# Nanobody design against bacterial ribosomal protein uL29

Target, large ribosomal subunit protein uL29: MKIHEIKELNTEDLIKQIAEEEKNLVDLRFAHQLKQLTNTSKLKTAKKDIAKLKTVLKERETAERKQANATKAEGENA

Starting nanobody (VHH): QVQLQESGGGLVQAGGSLRLSCAASGRSSHPYRMGWYRQAPGKERELVATISYLGATNYADSVRGRFTIARDNAKNTVYLQMNSLNPEDTAVYYCNAGFSSSPYGRPTHYWGQGTQVTVSS

Predicted structure:
Amino acid sequence: MKIHEIKELNTEDLIKQIAEEEKNLVDLRFAHQLKQLTNTSKLKTAKKDIAKLKTVLKERETAERKQANATKAEGENA
Amino acid sequence: QVQLQESGGGLVQAGGSLRLSCAASGRSSHPYRMGWYRQAPGKERELVATISYLGATNYADSVRGRFTIARDNAKNTVYLQMNSLNPEDTAVYYCNAGFSSSPYGRPTHYWGQGTQVTVSS
């Protein structure tokens, strides 16, 4: 996935996509270990996609923290 | 909608331990943030601990070093390990789960029914 496509996901869908890609990676690792994976570049692609997705999520976590500090918006939880 | 099911509360002697659990259901997505809050009689509800989907934690100063928050993202479940309990930890403990549908907006929060934790001296 391209980074601009990832940034269009809302945070809920972003997290869902991370979970789906992590499950896909587990399946690919098992297939590779059993020598049944014919296209091993899929492992690298899955790892890169997970890394991109987590990077965008981390950026959103950082932005949320900065916004909360500036406005003290987290007070609605307390 | 989202339902939060809490468990693990009860009565324990000072110095003891309890482990709280809370599972979120009703959505196919995972909470952006989960956490525990508590409310003692006559006091306002206060933050105890939170944990993000990526594992970033935050603790109230009064529980730091004694309580540990963890989550199992596959089960949408958050845990609070409470060690070295003292009578001041007595409260109703509430599970909280936050979902965000916007990259930069406020999350929508859901609350559990609460579980009583009582620490006797």
């Amino acid at each position: 996935m391209k980074i601009h496509e990832i940034k269009e996901l809302n945070t809920e869908d972003l997290i869902k996509q991370i979970a789906e890609e992590e499950k896909n990676l587990v399946d690919l690792r098992f297939a590779h270990q059993l020598k049944q994976l014919t296209n091993t570049s899929k492992l690298k692609t899955a790892k890169k996609d997970i890394a991109k997705l987590k990077t965008v999520l981390k950026e959103r976590e950082t932005a949320e923290r900065k916004q909360a500090n500036a406005t003290k918006a987290e007070g609605e939880n307390a | 909608q989202v339902q939060l099911q809490e468990s693990g509360g009860g009565l324990v002697q000072a110095g003891g331990s309890l482990r709280l659990s809370c599972a979120a259901s009703g959505r196919s997505s995972h909470p952006y943030r989960m956490g525990w809050y508590r409310q003692a009689p006559g006091k306002e509800r206060e933050l105890v601990a939170t944990i993000s989907y990526l594992g970033a934690t935050n603790y109230a100063d009064s529980v730091r070093g004694r309580f540990t928050i963890a989550r199992d993202n596959a089960k949408n479940t958050v845990y609070l390990q409470m060690n070295s309990l003292n009578p001041e930890d007595t409260a109703v403990y509430y599970c909280n789960a936050g979902f965000s549908s916007s990259p930069y907006g406020r999350p929508t929060h859901y609350w559990g029914q609460g579980t009583q934790v009582t620490v006797s001296s």

The site is mostly helical. It includes target residues from K7 to A19, with L9 and N10 in a loop, and a second stretch from K54 to N77. Charged side chains such as E12, K58, R60, E61 and E64 surround the nonpolar I15, I18 and L57. Numbering runs sequentially along each chain, with no antibody scheme.

Every structure and outcome here is a computational prediction, and none has been measured. Each design is compared with the parent sequence, meaning the best one so far. At the outset, the model cannot place the nanobody on the target with confidence.

## Design 1: R106L

R106L has no appreciable predicted effect. The swap replaces a positive side chain in the binder's CDR3 with a hydrophobic one. Neither version has a reliable pose, so there are no contacts to compare, and the parent sequence stays.

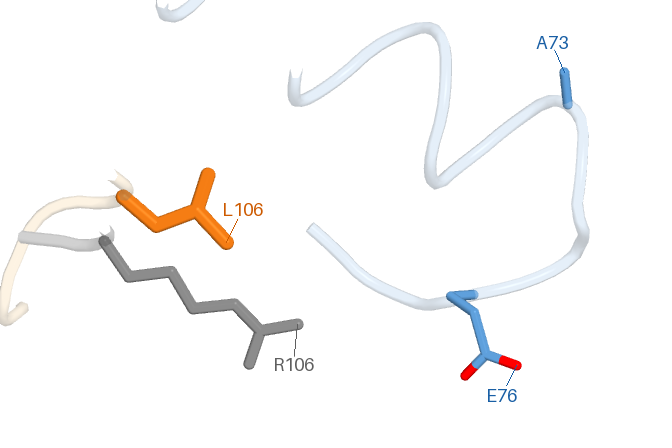
R106L near target A73 and E76, with the old side chain gray, the new one orange and target residues blue, as in all close-ups. Here and below, any dashes link polar atoms that lie close in one sampled model; the description keeps to bonds found in a majority of the models.

## Design 2: F99M

F99M is expected to hurt. This CDR3 swap trades a rigid aromatic ring for a flexible, sulfur-containing chain. The binder's placement remains uncertain, so contacts cannot explain the decline, and F99 is kept.

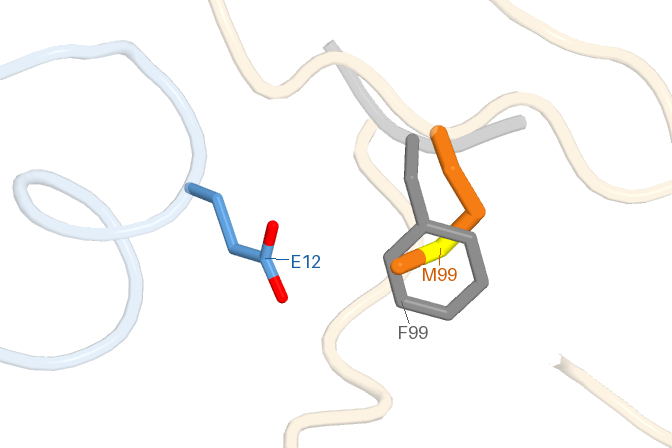
F99M shown with target E12.

## Design 3: S100Y/H109K

With S100Y/H109K, the nanobody is less likely to bind, by the model. The pair adds a large ring and a positive charge to CDR3 without yielding a dependable pose. The effects of the two swaps cannot be separated, and both are dropped.

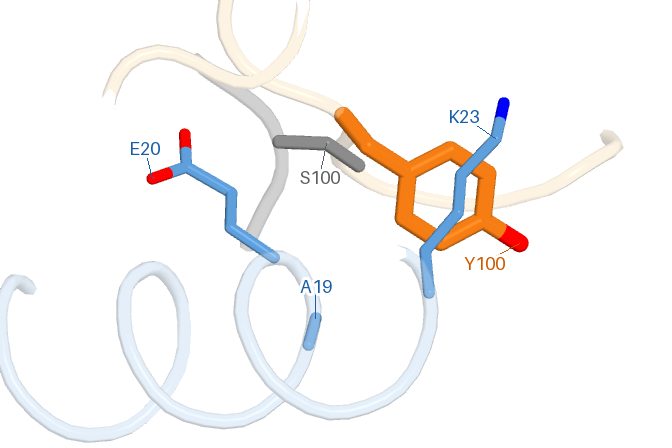
S100Y with target A19, E20 and K23, the old binder laid onto the new pose.

## Design 4: P103R

The predicted effect of P103R is positive. With this CDR3 swap, a confident pose appears for the first time. Binder R103 lies against target E8, L9 and R60, and its backbone forms a hydrogen bond with target T11.

Removing proline frees the backbone and restores an amide hydrogen, while arginine supplies a long side chain for packing. Either could account for the gain, which comes despite the nearby positive charge of target R60. This design becomes the parent sequence.

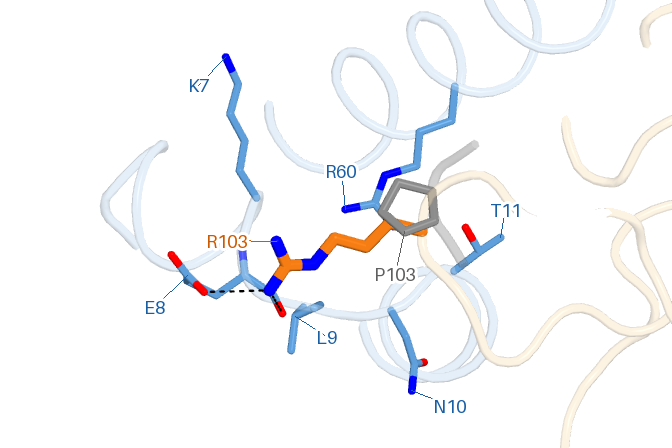
P103R with target residues K7 through T11 and R60.

## Design 5: L54W

L54W is expected to hurt badly. In the parent sequence, L54 of CDR2 nestles among target K54, L57, K58 and E61, where it can meet both a leucine and the nonpolar stems of charged side chains. With tryptophan, the model loses confidence in the pose. The double ring is probably too bulky for this spot, and L54 stays.

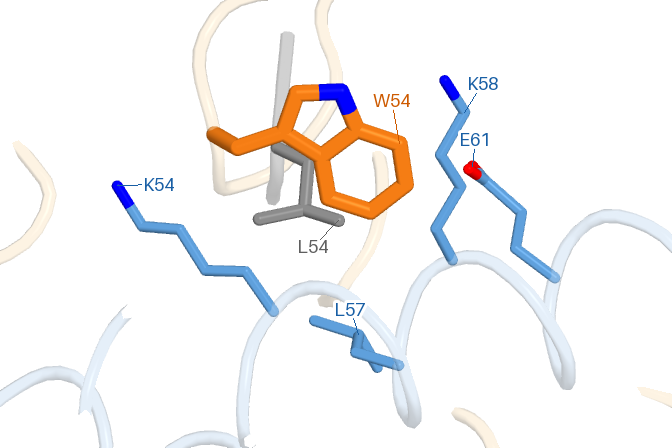
L54W among target K54, L57, K58 and E61.

## Design 6: L54I

L54I also has a negative predicted effect, though a smaller one. Isoleucine matches leucine in size and hydrophobicity but branches closer to the backbone, and even this leaves the pose uncertain. The patch around target L57 appears to select for shape as well as nonpolar character. The swap is discarded.

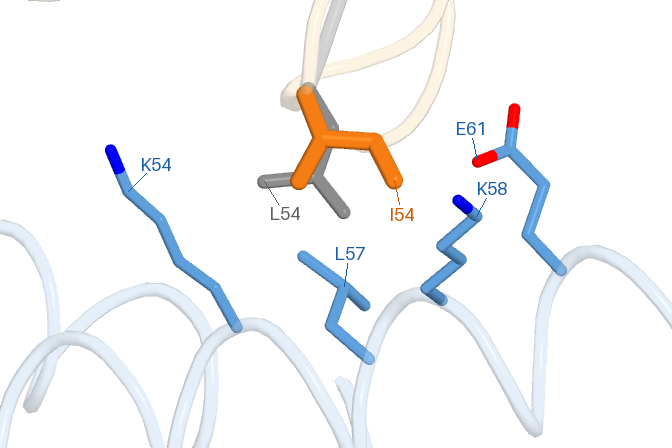
L54I beside target K54, L57, K58 and E61.

## Design 7: S29I/R103T

S29I/R103T makes the nanobody much less likely to bind, by the model. Binder S29, in CDR1, touches and hydrogen bonds to target E12, and isoleucine has no hydroxyl for that bond. Threonine at binder position 103 lacks arginine's reach toward target E8, L9 and R60. No reliable pose remains. Either swap could be responsible, and neither is kept.

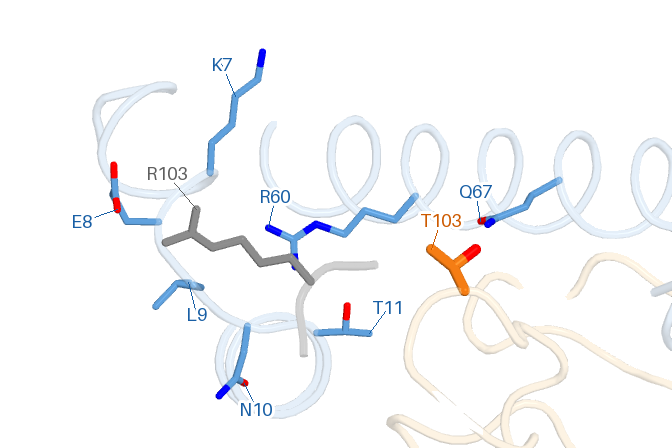
R103T near target E8, L9, T11 and R60, the variant laid onto the earlier design's pose.

## Design 8: L54E

The predicted effect of L54E is strongly negative. Glutamate might seem a partner for target K54 and K58, but it also brings a charge toward target L57 and the like-charged E61, and the pose is no longer dependable. Together with the tryptophan and isoleucine results, this suggests a need for a nonpolar side chain of leucine's particular shape. The parent sequence is unchanged.

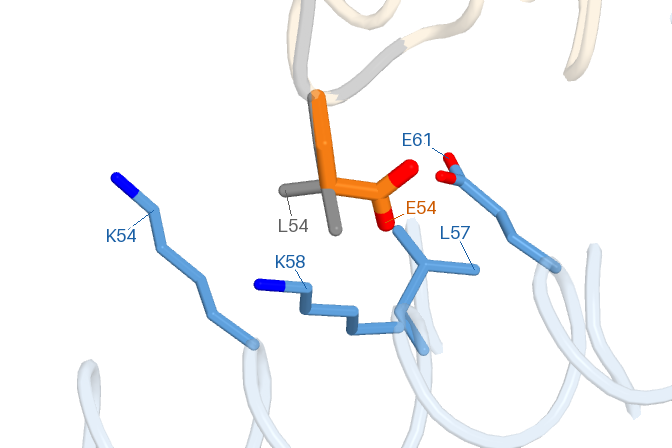
L54E with target K54, L57, K58 and E61, the variant laid onto the earlier design's pose.

## Design 9: R33A/R103S

R33A/R103S is expected to hurt. Binder R33, in CDR1, forms a salt bridge with target E64, while binder R103 rests on target E8, L9 and R60. Shortening both removes two positive charges and likely two anchors, and the model can no longer settle on a placement. The share of each swap is unknown, and both arginines stay.

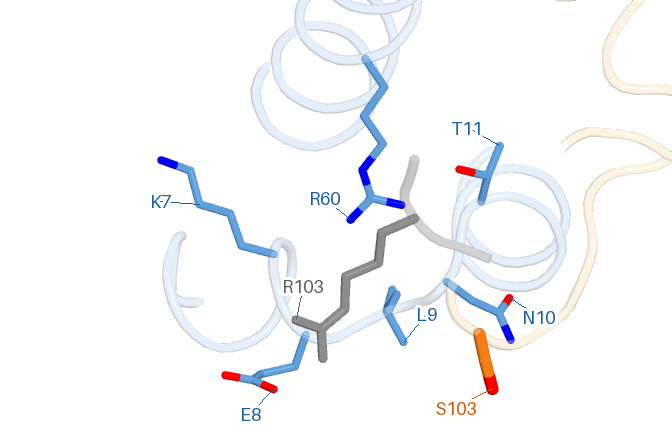
R103S near target E8, L9, T11 and R60, the variant laid onto the earlier design's pose.

## Design 10: A56S

A56S is expected to help. The binder's CDR2 alanine only grazes target E61, whereas serine hydrogen bonds to both target K58 and E61. A hydroxyl can donate and accept hydrogen bonds while adding little bulk, which plausibly suits a spot between opposite charges. S56 joins R103 in the new parent sequence.

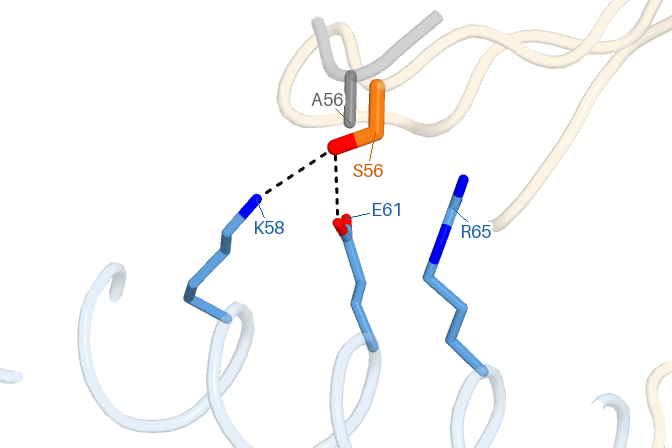
A56S with target K58, E61 and R65.

## Design 11: R33L

The R33L variant is less likely to bind, by the model. The salt bridge to target E64 disappears, and leucine finds no lasting contact in its place. The neighboring binder residue Y32 also loses its packing against target T11, I15 and L57. This single swap suggests that R33 both pairs with the acid and helps seat CDR1, so arginine is retained.

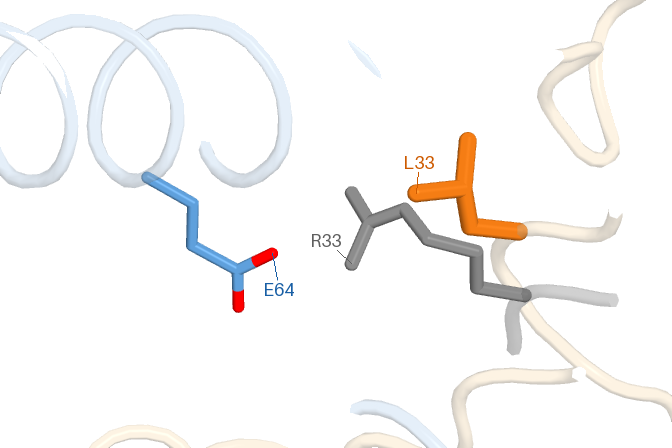
R33L shown with target E64.

## Design 12: H30N

H30N is predicted to be roughly neutral. Histidine and asparagine at this CDR1 position both rest against target I15, so the contact does not seem to require a ring. With no clear gain, the parent sequence keeps H30.

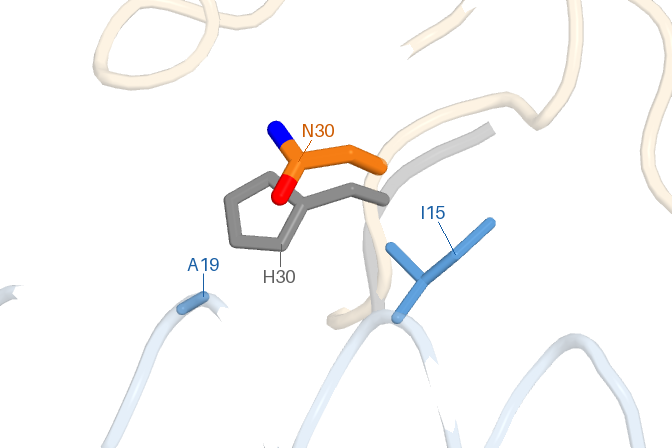
H30N beside target I15 and A19.

## Design 13: Y32L/Y104T

Y32L/Y104T is expected to help greatly. In CDR1, binder Y32 contacts target T11, I15, L57, E61 and E64, with a hydrogen bond to E64. Leucine gives up that bond and the L57 contact but keeps the rest. In CDR3, binder Y104 leans on target A63, whereas threonine merely brushes target Q67.

CDR2 changes its contacts too. Binder S52 now packs against target E61, and the backbones of binder Y53 and L54 hydrogen bond to it. Meanwhile, binder Y53 leaves target I18, and binder S56 loses both its hydrogen bonds.

Smaller side chains may let CDR2 settle more favorably around target E61, although neither swap can be credited alone. Both enter the parent sequence.

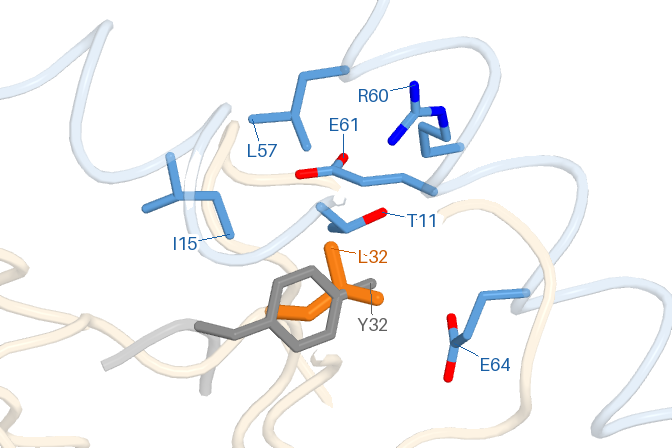
Y32L amid target T11, I15, L57, R60, E61 and E64.

## Design 14: Y53T

Y53T has a large negative predicted effect. Binder Y53, in CDR2, covers target I15 and L57 while its backbone bonds to target E61. With threonine, the pose becomes unreliable. The short side chain probably cannot span these two nonpolar residues, so tyrosine stays.

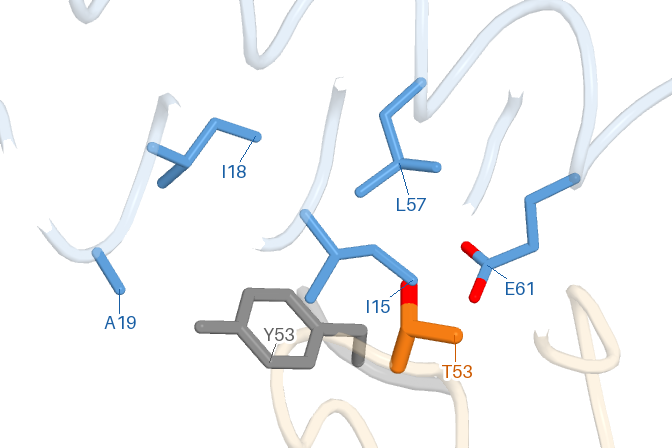
Y53T with target I15, I18, A19, L57 and E61.

## Design 15: L32F

L32F is expected to hurt. Phenylalanine keeps the leucine's contacts with target T11, I15, E61 and E64 and also reaches target L57, but the backbone hydrogen bond from binder Y53 to target E61 is lost. That bond is also absent with tyrosine at binder position 32, suggesting that a ring here keeps CDR2 from seating well. L32 is retained.

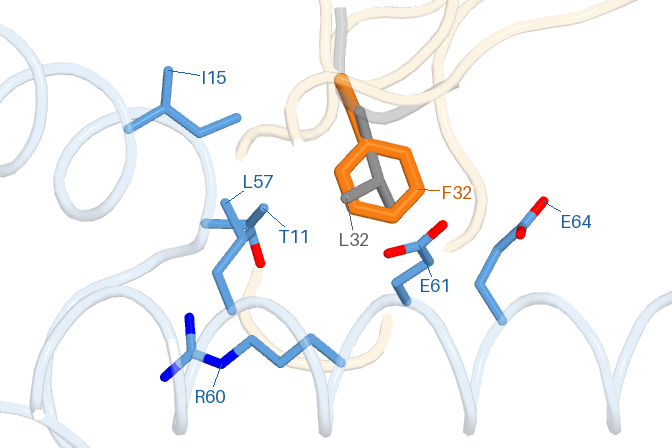
L32F amid target T11, I15, L57, R60, E61 and E64.

## Design 16: S100K/R103W

S100K/R103W leaves the nanobody far less likely to bind, by the model. Binder S100 sits against target T11 and makes a backbone-to-backbone hydrogen bond with target E12, while binder R103 lies along target E8, L9 and R60. After the swaps, no trustworthy pose is found. Lysine may crowd the close backbone approach, or tryptophan may fit poorly in arginine's place. The pair cannot tell these apart and is dropped.

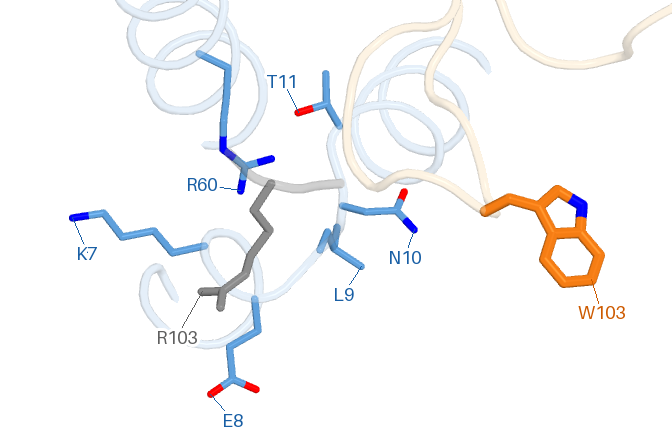
R103W near target E8, L9, T11 and R60, the variant laid onto the earlier design's pose.

## The best design and what the target favors

Design 13 is the best overall, carrying Y32L/A56S/P103R/Y104T: QVQLQESGGGLVQAGGSLRLSCAASGRSSHPLRMGWYRQAPGKERELVATISYLGSTNYADSVRGRFTIARDNAKNTVYLQMNSLNPEDTAVYYCNAGFSSSRTGRPTHYWGQGTQVTVSS

It is far more likely to bind than the starting nanobody, by the model, though its predicted interface is only moderately confident.

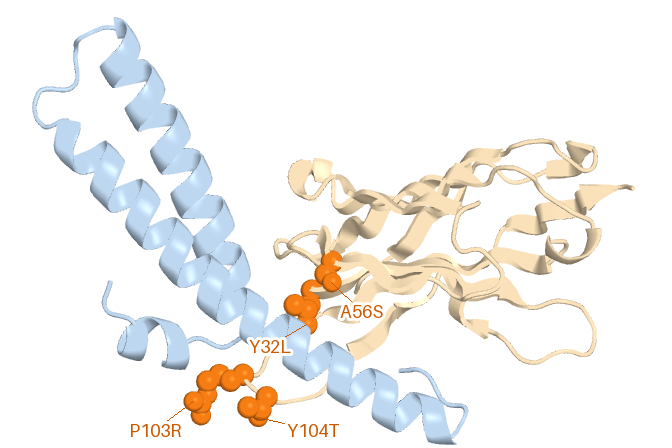
The whole final complex, with the target pale blue, the binder pale orange and side chains that differ from the start as orange spheres.

The predictions favor a nonpolar center over target I15 and L57, built from a leucine at binder position 32, a tyrosine at 53 and a leucine at 54. Binder position 30, at its edge, accepts histidine or asparagine.

Around this center, they favor polar partners for the target's acids. Binder R33 pairs with target E64, and binder R27 and S29 engage target E12. Target E61 takes hydrogen bonds from binder S52 and the CDR2 backbone. Serine is preferred to alanine at binder position 56, although its own bonds do not persist in the best design.

In CDR3, binder serines 100 to 102 make backbone hydrogen bonds along target N10 to E12, and arginine at 103 is favored over proline. Small T104 is supported only in combination with L32. Binder R106, P107 and framework W111 extend the interface to target Q67 and T71, E64, and N77, respectively.

The predictions argue against a ring at binder position 32, loss of the charge at 33, a short side chain at 53, and extra bulk, early branching or negative charge at 54. Replacing R103 also looks risky, though it is only ever replaced alongside another swap.